Mutating a minibinder against a Streptomycetaceae NUDIX hydrolase

The starting design is an 81-residue minibinder that lays an extended loop along an exposed strand of its target, a NUDIX hydrolase from Streptomycetaceae. All structures and binding outcomes here are computed predictions, not measurements.

Target: MANDTRTPARDACVVVARDDHGLVALLSAWFPLHEGEYLFLPGGRQEDGETLEDCARRELREEAGITAEHWRPLGSFAITLATTARVHLYEARGLAIGPQQLAVGEEGFKLMWWPMAGALAAAMDGRFLLQGGPLALFLAERMGVDR

Starting design: MSKKKKVKITKEEKIVNGAYIVRAGVDIDGEYYPLPYEQNVKPKEDEKPTEEQKKDPEFALKLAKKQGLPELVKAIEEAMK

In silico complex, binder last:
Amino acid sequence: MANDTRTPARDACVVVARDDHGLVALLSAWFPLHEGEYLFLPGGRQEDGETLEDCARRELREEAGITAEHWRPLGSFAITLATTARVHLYEARGLAIGPQQLAVGEEGFKLMWWPMAGALAAAMDGRFLLQGGPLALFLAERMGVDR
Amino acid sequence: MSKKKKVKITKEEKIVNGAYIVRAGVDIDGEYYPLPYEQNVKPKEDEKPTEEQKKDPEFALKLAKKQGLPELVKAIEEAMK
């Protein structure tokens, strides 16, 4: 099969940020191309000169205004078959709240705090736009303290 | 006769480093179940439960169902038996 697709795509990160009260940070926005309002987790593409954890820390800070003391990788997965770019999933705990630093085009991002069980139910109901969010949520729940 | 568990809604609003935070939850005999909230949005007065509603298990159950919180729904239903 011809290897004719080149997609110079950067790796991405996704963050499950859990507070000490049993809530997770979720974002919600309207996406015109998908004609709907969807949930997603803080995250984004890696920039030059940063590690993947640096990327995850930066995206969490920018999109949710959160810094965190404790970080745990949850896994790494290909984004599509057509590119070598991967999504890297993290859990963040020990949170400190601060102001969001939303970029141009992100002005409509709503920041919500939901119980983990509610976030997982929303994932089951197809309310997340990207698959990395649900995957990260389920992995964080599975890898956590027994329920 | 067994006693029913007490169900109480608690709510606190505050500002932390410029972020508007709502800490709301349902307490069932000392076990706390947090409710979801949107940061940086102040709840409207007509959306706040009355003091009577905060102590009403049926109101808490309706709220938990509306917000899609199945573990909390189950906990309230057990408390009402």
């Amino acid at each position: 099969m011809a290897n004719d697709t080149r997609t110079p795509a950067r790796d991405a990160c996704v963050v499950v940020a859990r507070d000490d009260h049993g809530l997770v940070a979720l974002l919600s926005a309207w996406f015109p191309l998908h004609e709907g309002e969807y949930l997603f987790l803080p995250g984004g593409r890696q920039e030059d000169g940063e590690t993947l954890e640096d990327c995850a820390r930066r995206e969490l800070r920018e999109e949710a205004g959160i810094t965190a003391e404790h970080w745990r990788p949850l896994g790494s997965f290909a984004i599509t078959l057509a590119t070598t770019a991967r999504v890297h999933l993290y859990e963040a705990r020990g949170l400190a709240i601060g102001p969001q630093q939303l970029a141009v085009g992100e002005e409509g991002f709503k920041l919500m705090w939901w119980p983990m069980a509610g976030a997982l139910a929303a994932a089951m109901d197809g309310r997340f736009l990207l698959q990395g969010g649900p995957l990260a949520l389920f992995l964080a729940e599975r890898m956590g303290v027994d329920r | 006769m067994s006693k029913k568990k007490k169900v109480k809604i608690t709510k606190e609003e505050k500002i932390v480093n410029g972020a508007y935070i709502v800490r709301a939850g349902v307490d069932i005999d000392g076990e706390y179940y947090p409710l979801p909230y949107e940061q940086n949005v102040k709840p409207k007065e007509d959306e706040k439960p009355t003091e009577e509603q905060k102590k009403d298990p049926e109101f808490a159950l309706k709220l938990a169902k509306k917000q899609g919180l199945p573990e909390l729904v189950k906990a309230i239903e057990e408390a009402m038996k």

Binder Tyr37 and Gln39 make backbone-to-backbone hydrogen bonds with target Trp113 and Leu111, respectively, and Gln39 also hydrogen bonds to Trp113. Beside them, binder Pro34, Pro36 and Glu38 rest on the target's Leu23 and its Lys110 to Pro115 stretch. Further out, binder Asn17 and Arg23 reach target Ile97 and His21, while binder Leu69 and Glu71 meet target Pro115 and Ala117. Each mutation is made in the binder and judged against the parent sequence, the best design so far.

1. Pro34Leu changes a strand residue resting on target Leu23. Introduced into this binder, it is a predicted setback for binding. Leucine touches target His21 as well as Leu23, and binder Ile21 and Pro70 gain contacts while Glu71 loses target Ala117. The extra packing may not make up for the backbone restraint that proline provides.

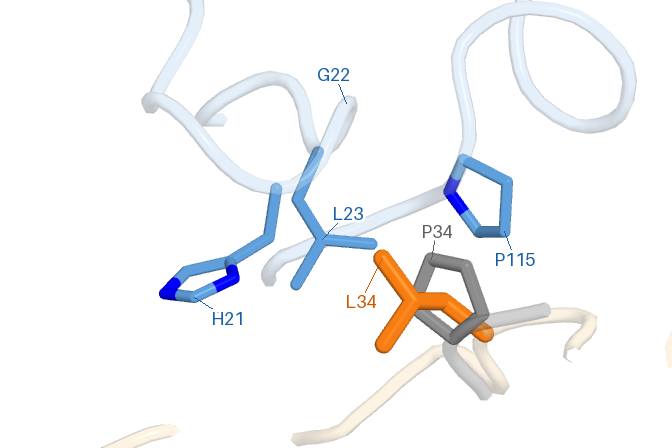
Pro34Leu near target His21, Leu23 and Pro115, with the old side chain gray, the new one orange and target residues blue. In every panel, a dashed line is a polar contact in that particular model; the text follows the consensus of the predictions, so the two can differ.

2. Tyr37Lys replaces the ring lying on target Leu23 and Trp113, at a position whose backbone pairs with Trp113. Predicted affinity is severely compromised, and the mutant has no reliable docked arrangement. A flexible, charged side chain probably sits badly against this nonpolar patch.

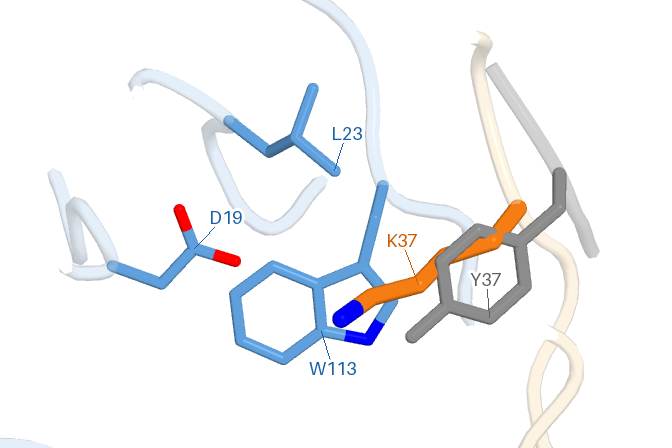
Tyr37Lys with target Asp19, Leu23 and Trp113.

3. Pro36Leu alters the loop residue covering target Trp114 and Pro115. The modelled interaction is essentially unaffected, so the parent stays. Leucine keeps Trp114, binder Pro34 takes over Pro115, and binder Pro70 reaches target Ala121. A medium aliphatic side chain seems an adequate substitute here.

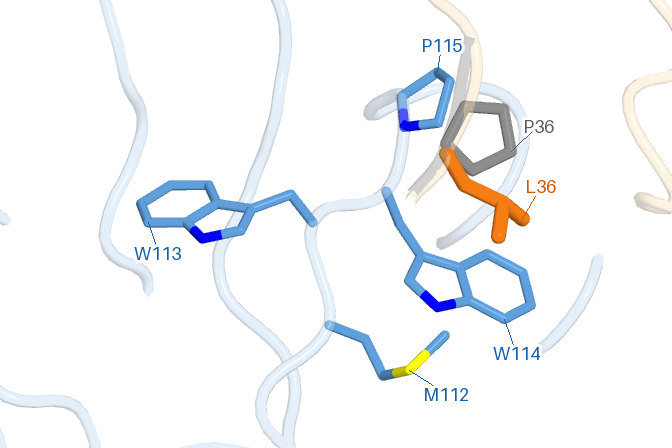
Pro36Leu beside target Met112 through Pro115.

4. Asn40Ile changes a loop residue that only grazes target Gln100. The mutant shows greatly reduced predicted binding and cannot be placed with confidence. So light a contact hardly explains this. Asparagine may support a local backbone shape that branched, nonpolar isoleucine disfavors.

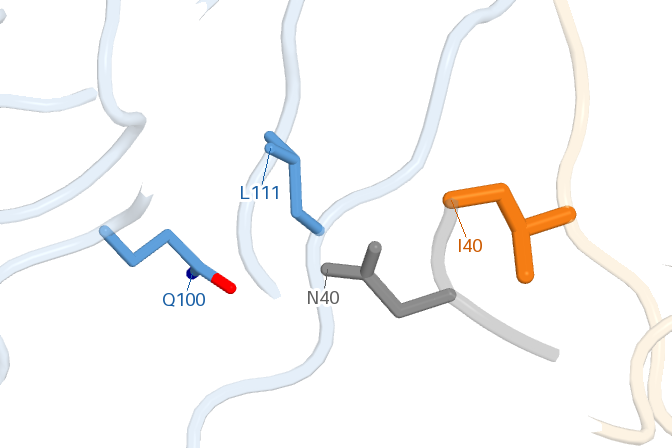
Asn40Ile overlaid on the parent's pose, with target Gln100 and Leu111.

5. Asn17Leu replaces the amide that hydrogen bonds to the backbone of target Ile97. In the model, this lowers affinity. Leucine leans on target Gly98 and binder Ile21 picks up Ile97, but the hydrogen bond is gone. This exposed piece of target backbone appears to prefer a polar partner.

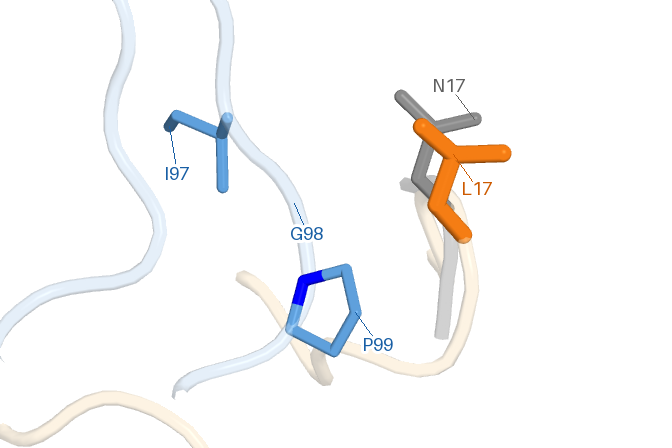
Asn17Leu next to target Ile97, Gly98 and Pro99.

6. Arg23Asn shortens a strand residue that lies against target His21 and hydrogen bonds to it. The change is predicted to be neutral for binding, and arginine is retained. Asparagine makes no lasting contact with the target, which suggests that the His21 interaction contributes little.

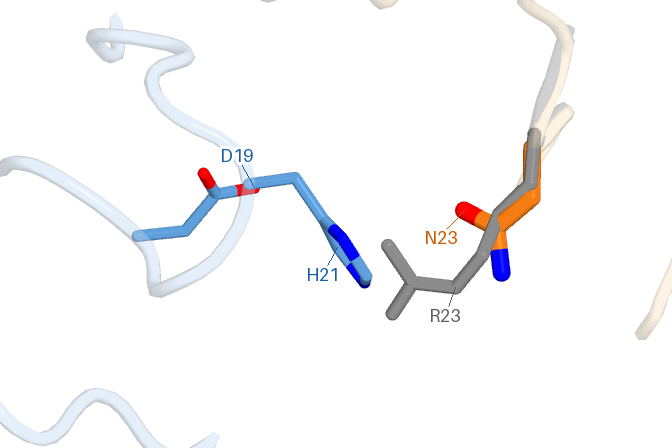
Arg23Asn with target Asp19 and His21.

7. Tyr37Thr returns to the tyrosine on target Leu23 and Trp113. Predicted affinity improves, and this mutant becomes the parent sequence. Threonine keeps the backbone bond to Trp113, while binder Arg23 shifts its packing from target His21 to Leu23 and Trp113. Binder Ile21 gains target Ile97, and Leu69 loosens from target Pro115. Unlike lysine, threonine is small, uncharged and beta-branched, so it plausibly favors strand pairing while making room for the arginine.

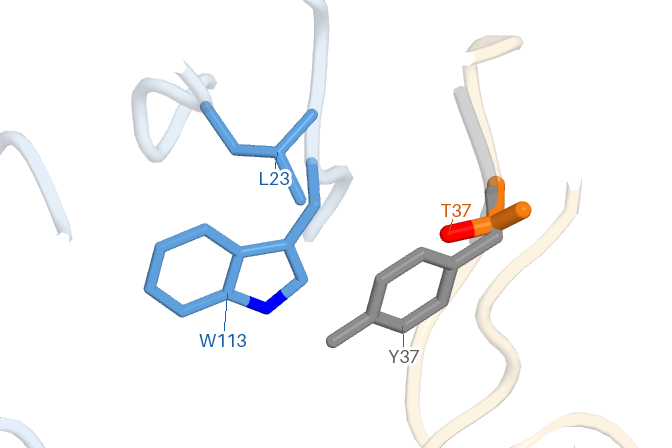
Tyr37Thr against target Leu23 and Trp113.

8. Leu35Val trims a loop residue that just brushes target Trp113 and Pro115. The computed interaction benefits, and Val35 joins Thr37 in the parent. Valine's contacts are equally faint, so they do not account for the gain. Its branching may help hold the loop extended.

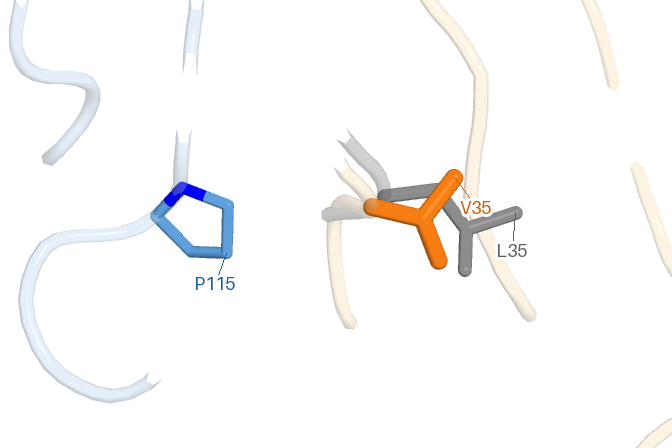
Leu35Val near target Pro115.

9. Val35Phe puts an aromatic ring in place of that valine, at the margin of target Trp113 and Pro115. The mutant shows reduced binding in the prediction, and valine stays. Phenylalanine makes no more contact despite its size. With valine ahead of both larger residues, compactness seems to matter.

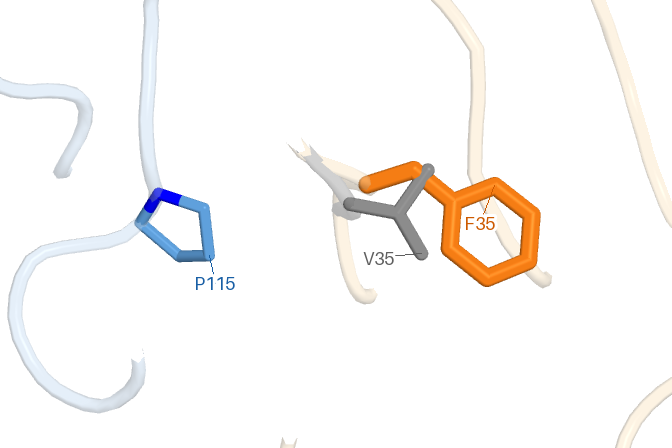
Val35Phe near target Pro115.

10. Ala19Pro changes a strand residue in glancing contact with target Ile97. This sharply lowers predicted affinity. Proline presses on target Ile97 and Gly98, but binder Asn17 loses its hydrogen bond to Ile97. Proline has no backbone NH and may distort the strand, pulling that asparagine out of position.

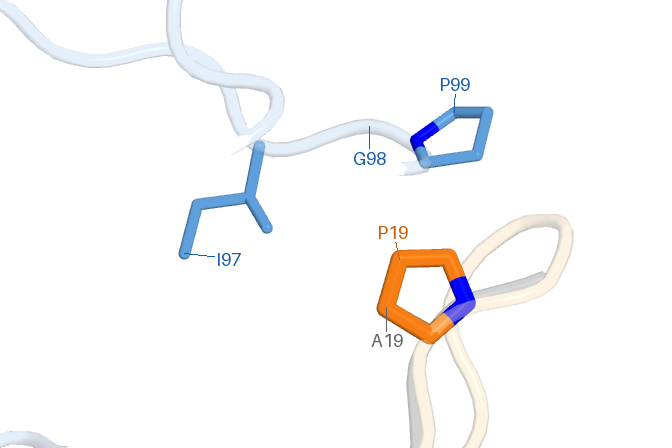
Ala19Pro facing target Ile97, Gly98 and Pro99.

11. Val35Glu places a charge where valine skims target Trp113 and Pro115. It is a major predicted setback, leaving no dependable model of the complex. A carboxylate is probably costly in these largely nonpolar surroundings, and it also gives up valine's compact branching.

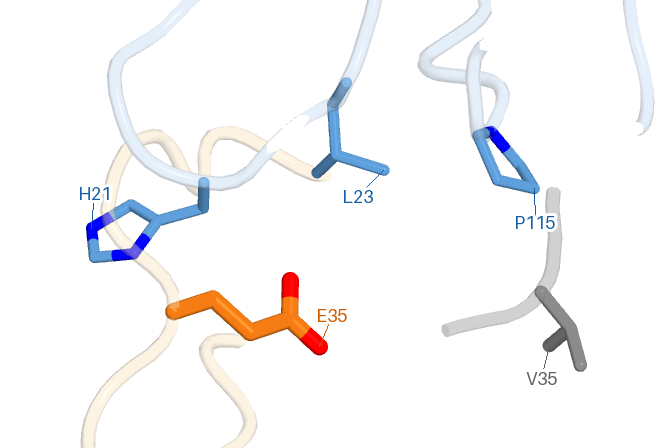
Val35Glu overlaid on the parent's pose, with target His21, Leu23 and Pro115.

12. Pro36Trp enlarges the residue on target Trp114 and Pro115. Computed affinity is badly compromised, and no convincing binding mode emerges. Since leucine was tolerated earlier, the indole's bulk is a likelier cause than the loss of proline. It may keep the two backbones from meeting.

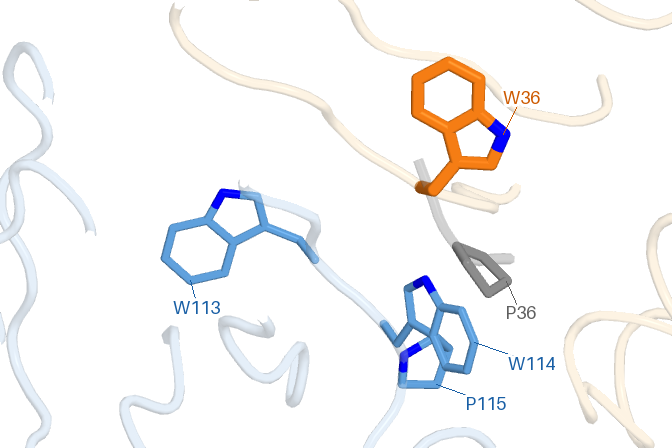
Pro36Trp with target Trp113, Trp114 and Pro115.

13. Glu38Tyr replaces the loop residue lying along target Lys110 and Met112. The predicted interaction suffers. Tyrosine touches the same two residues, so packing alone gives no explanation. Glutamate's negative charge may be useful next to the lysine.

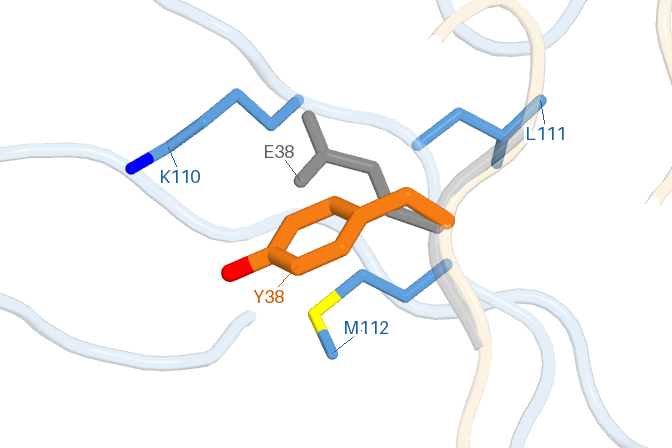
Glu38Tyr alongside target Lys110, Leu111 and Met112.

14. Pro36Leu/Glu38Pro changes both the proline on target Trp114 and Pro115 and the glutamate on target Lys110 and Met112. The mutant shows much weaker modelled binding. Leu36 spreads over Met112, Trp114 and Pro115, and binder Leu69 regains Pro115, but Pro38 only grazes target Leu111 and Met112. I suspect Pro38, which removes a charge and constrains the pairing segment. It is not tested alone, though, and Pro36Leu was neutral in a different parent.

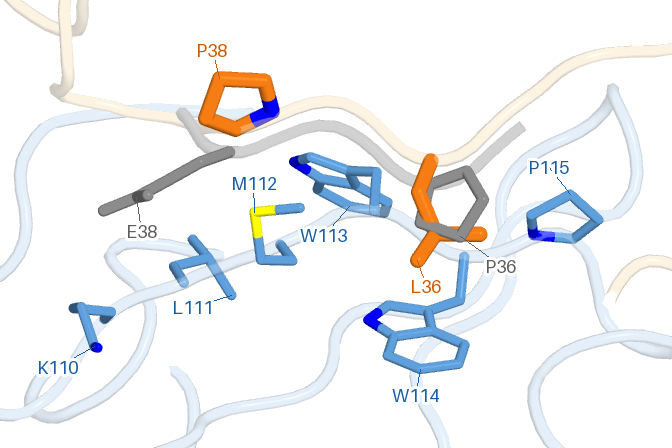
Pro36Leu/Glu38Pro along target Lys110 through Pro115.

15. Lys11Phe/Gln67Tyr combines a strand position with no regular target contact and a helix position that makes a backbone hydrogen bond to target Arg127. Together they raise predicted affinity, and both enter the parent. Tyr67 keeps that bond and settles against target Trp114, while Phe11 stays clear of the target. Binder Pro34 gains target Pro115, and Glu38 loses target Met112. The aromatic contact is an attractive explanation, but Phe11 could act through the binder's fold, and the two effects cannot be separated.

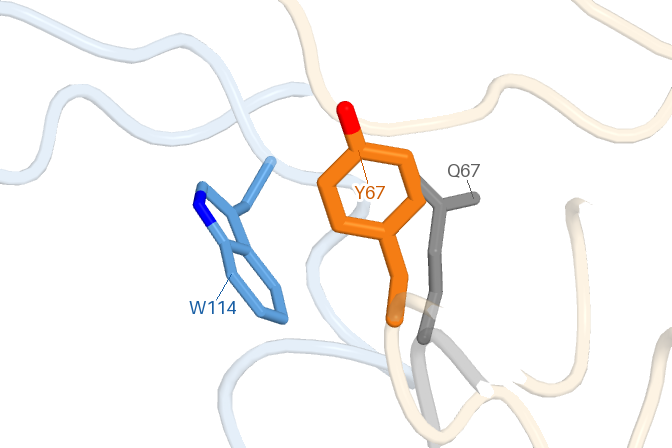
Gln67Tyr beside target Trp114.

16. Ile21Leu/Leu69Ala alters the strand residue on target Ile97 and a loop residue lightly touching target Trp114, Pro115 and Gly118. The pair is a predicted setback and is not kept. Leu21 still meets Ile97, whereas Ala69 no longer holds any target contact. Either lost branching in the strand or lost nonpolar bulk in the loop could be responsible.

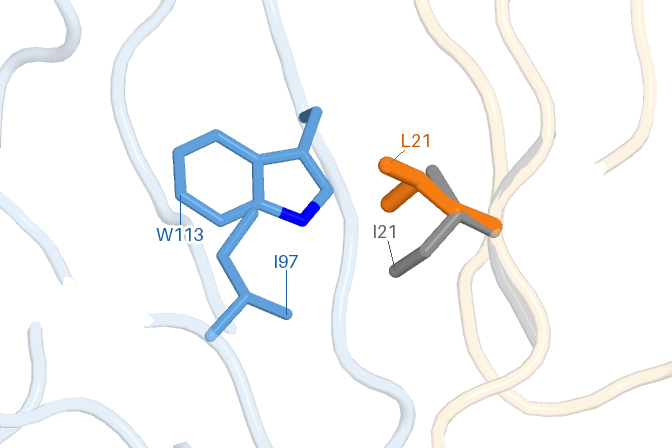
Ile21Leu with target Ile97 and Trp113.

17. Glu71Gly removes a helix side chain that by now only skims target Ala117. Predicted affinity is about unaltered, and the parent stands. Glycine makes no consistent target contact, so this peripheral touch seems dispensable.

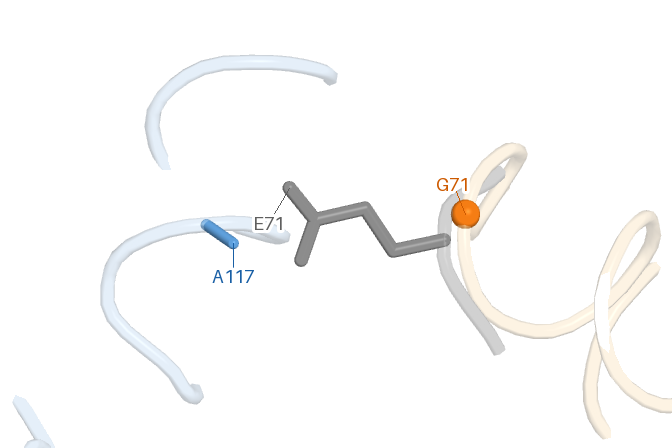
Glu71Gly near target Ala117.

The best design carries Lys11Phe/Leu35Val/Tyr37Thr/Gln67Tyr. It is predicted to bind far better than the starting design, with a confidently modelled interface.

Final design: MSKKKKVKITFEEKIVNGAYIVRAGVDIDGEYYPVPTEQNVKPKEDEKPTEEQKKDPEFALKLAKKYGLPELVKAIEEAMK

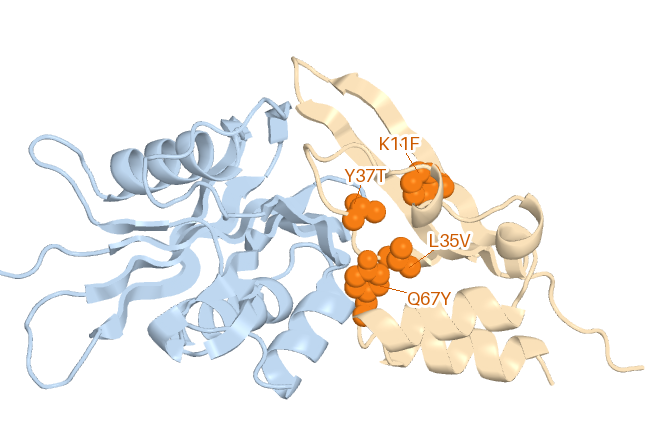
The final complex, with the target pale blue, the binder pale orange and the side chains that differ from the start as orange spheres.

The predictions favor a binder that pairs its backbone with target Leu111 and Trp113, here through Gln39, which was never varied, and Thr37. Around that pairing they favor compact side chains: proline at binder position 34, valine at 35, proline or perhaps leucine at 36, and threonine at 37. These leave binder Arg23 to cover target Leu23 and Trp113. Polar residues suit the edges, with binder Glu38 beside target Lys110, Asn40 now hydrogen bonding to target Gln100, and Asn17 bonding to the backbone of target Ile97. Binder Ala19 and Ile21 fill in against target Gly98 and Ile97, and Pro70 meets target Ala121. Tyr67 on target Trp114 is favored in combination with Phe11.

The predictions argue against glutamate at binder position 35, lysine at 37, large aromatics at 35, 36 or 38, proline at 19 and probably 38, and aliphatic replacements for the two asparagines. On this target, added contacts often bring no predicted gain, and preserving the backbone pairing and its polar flanks appears to matter more.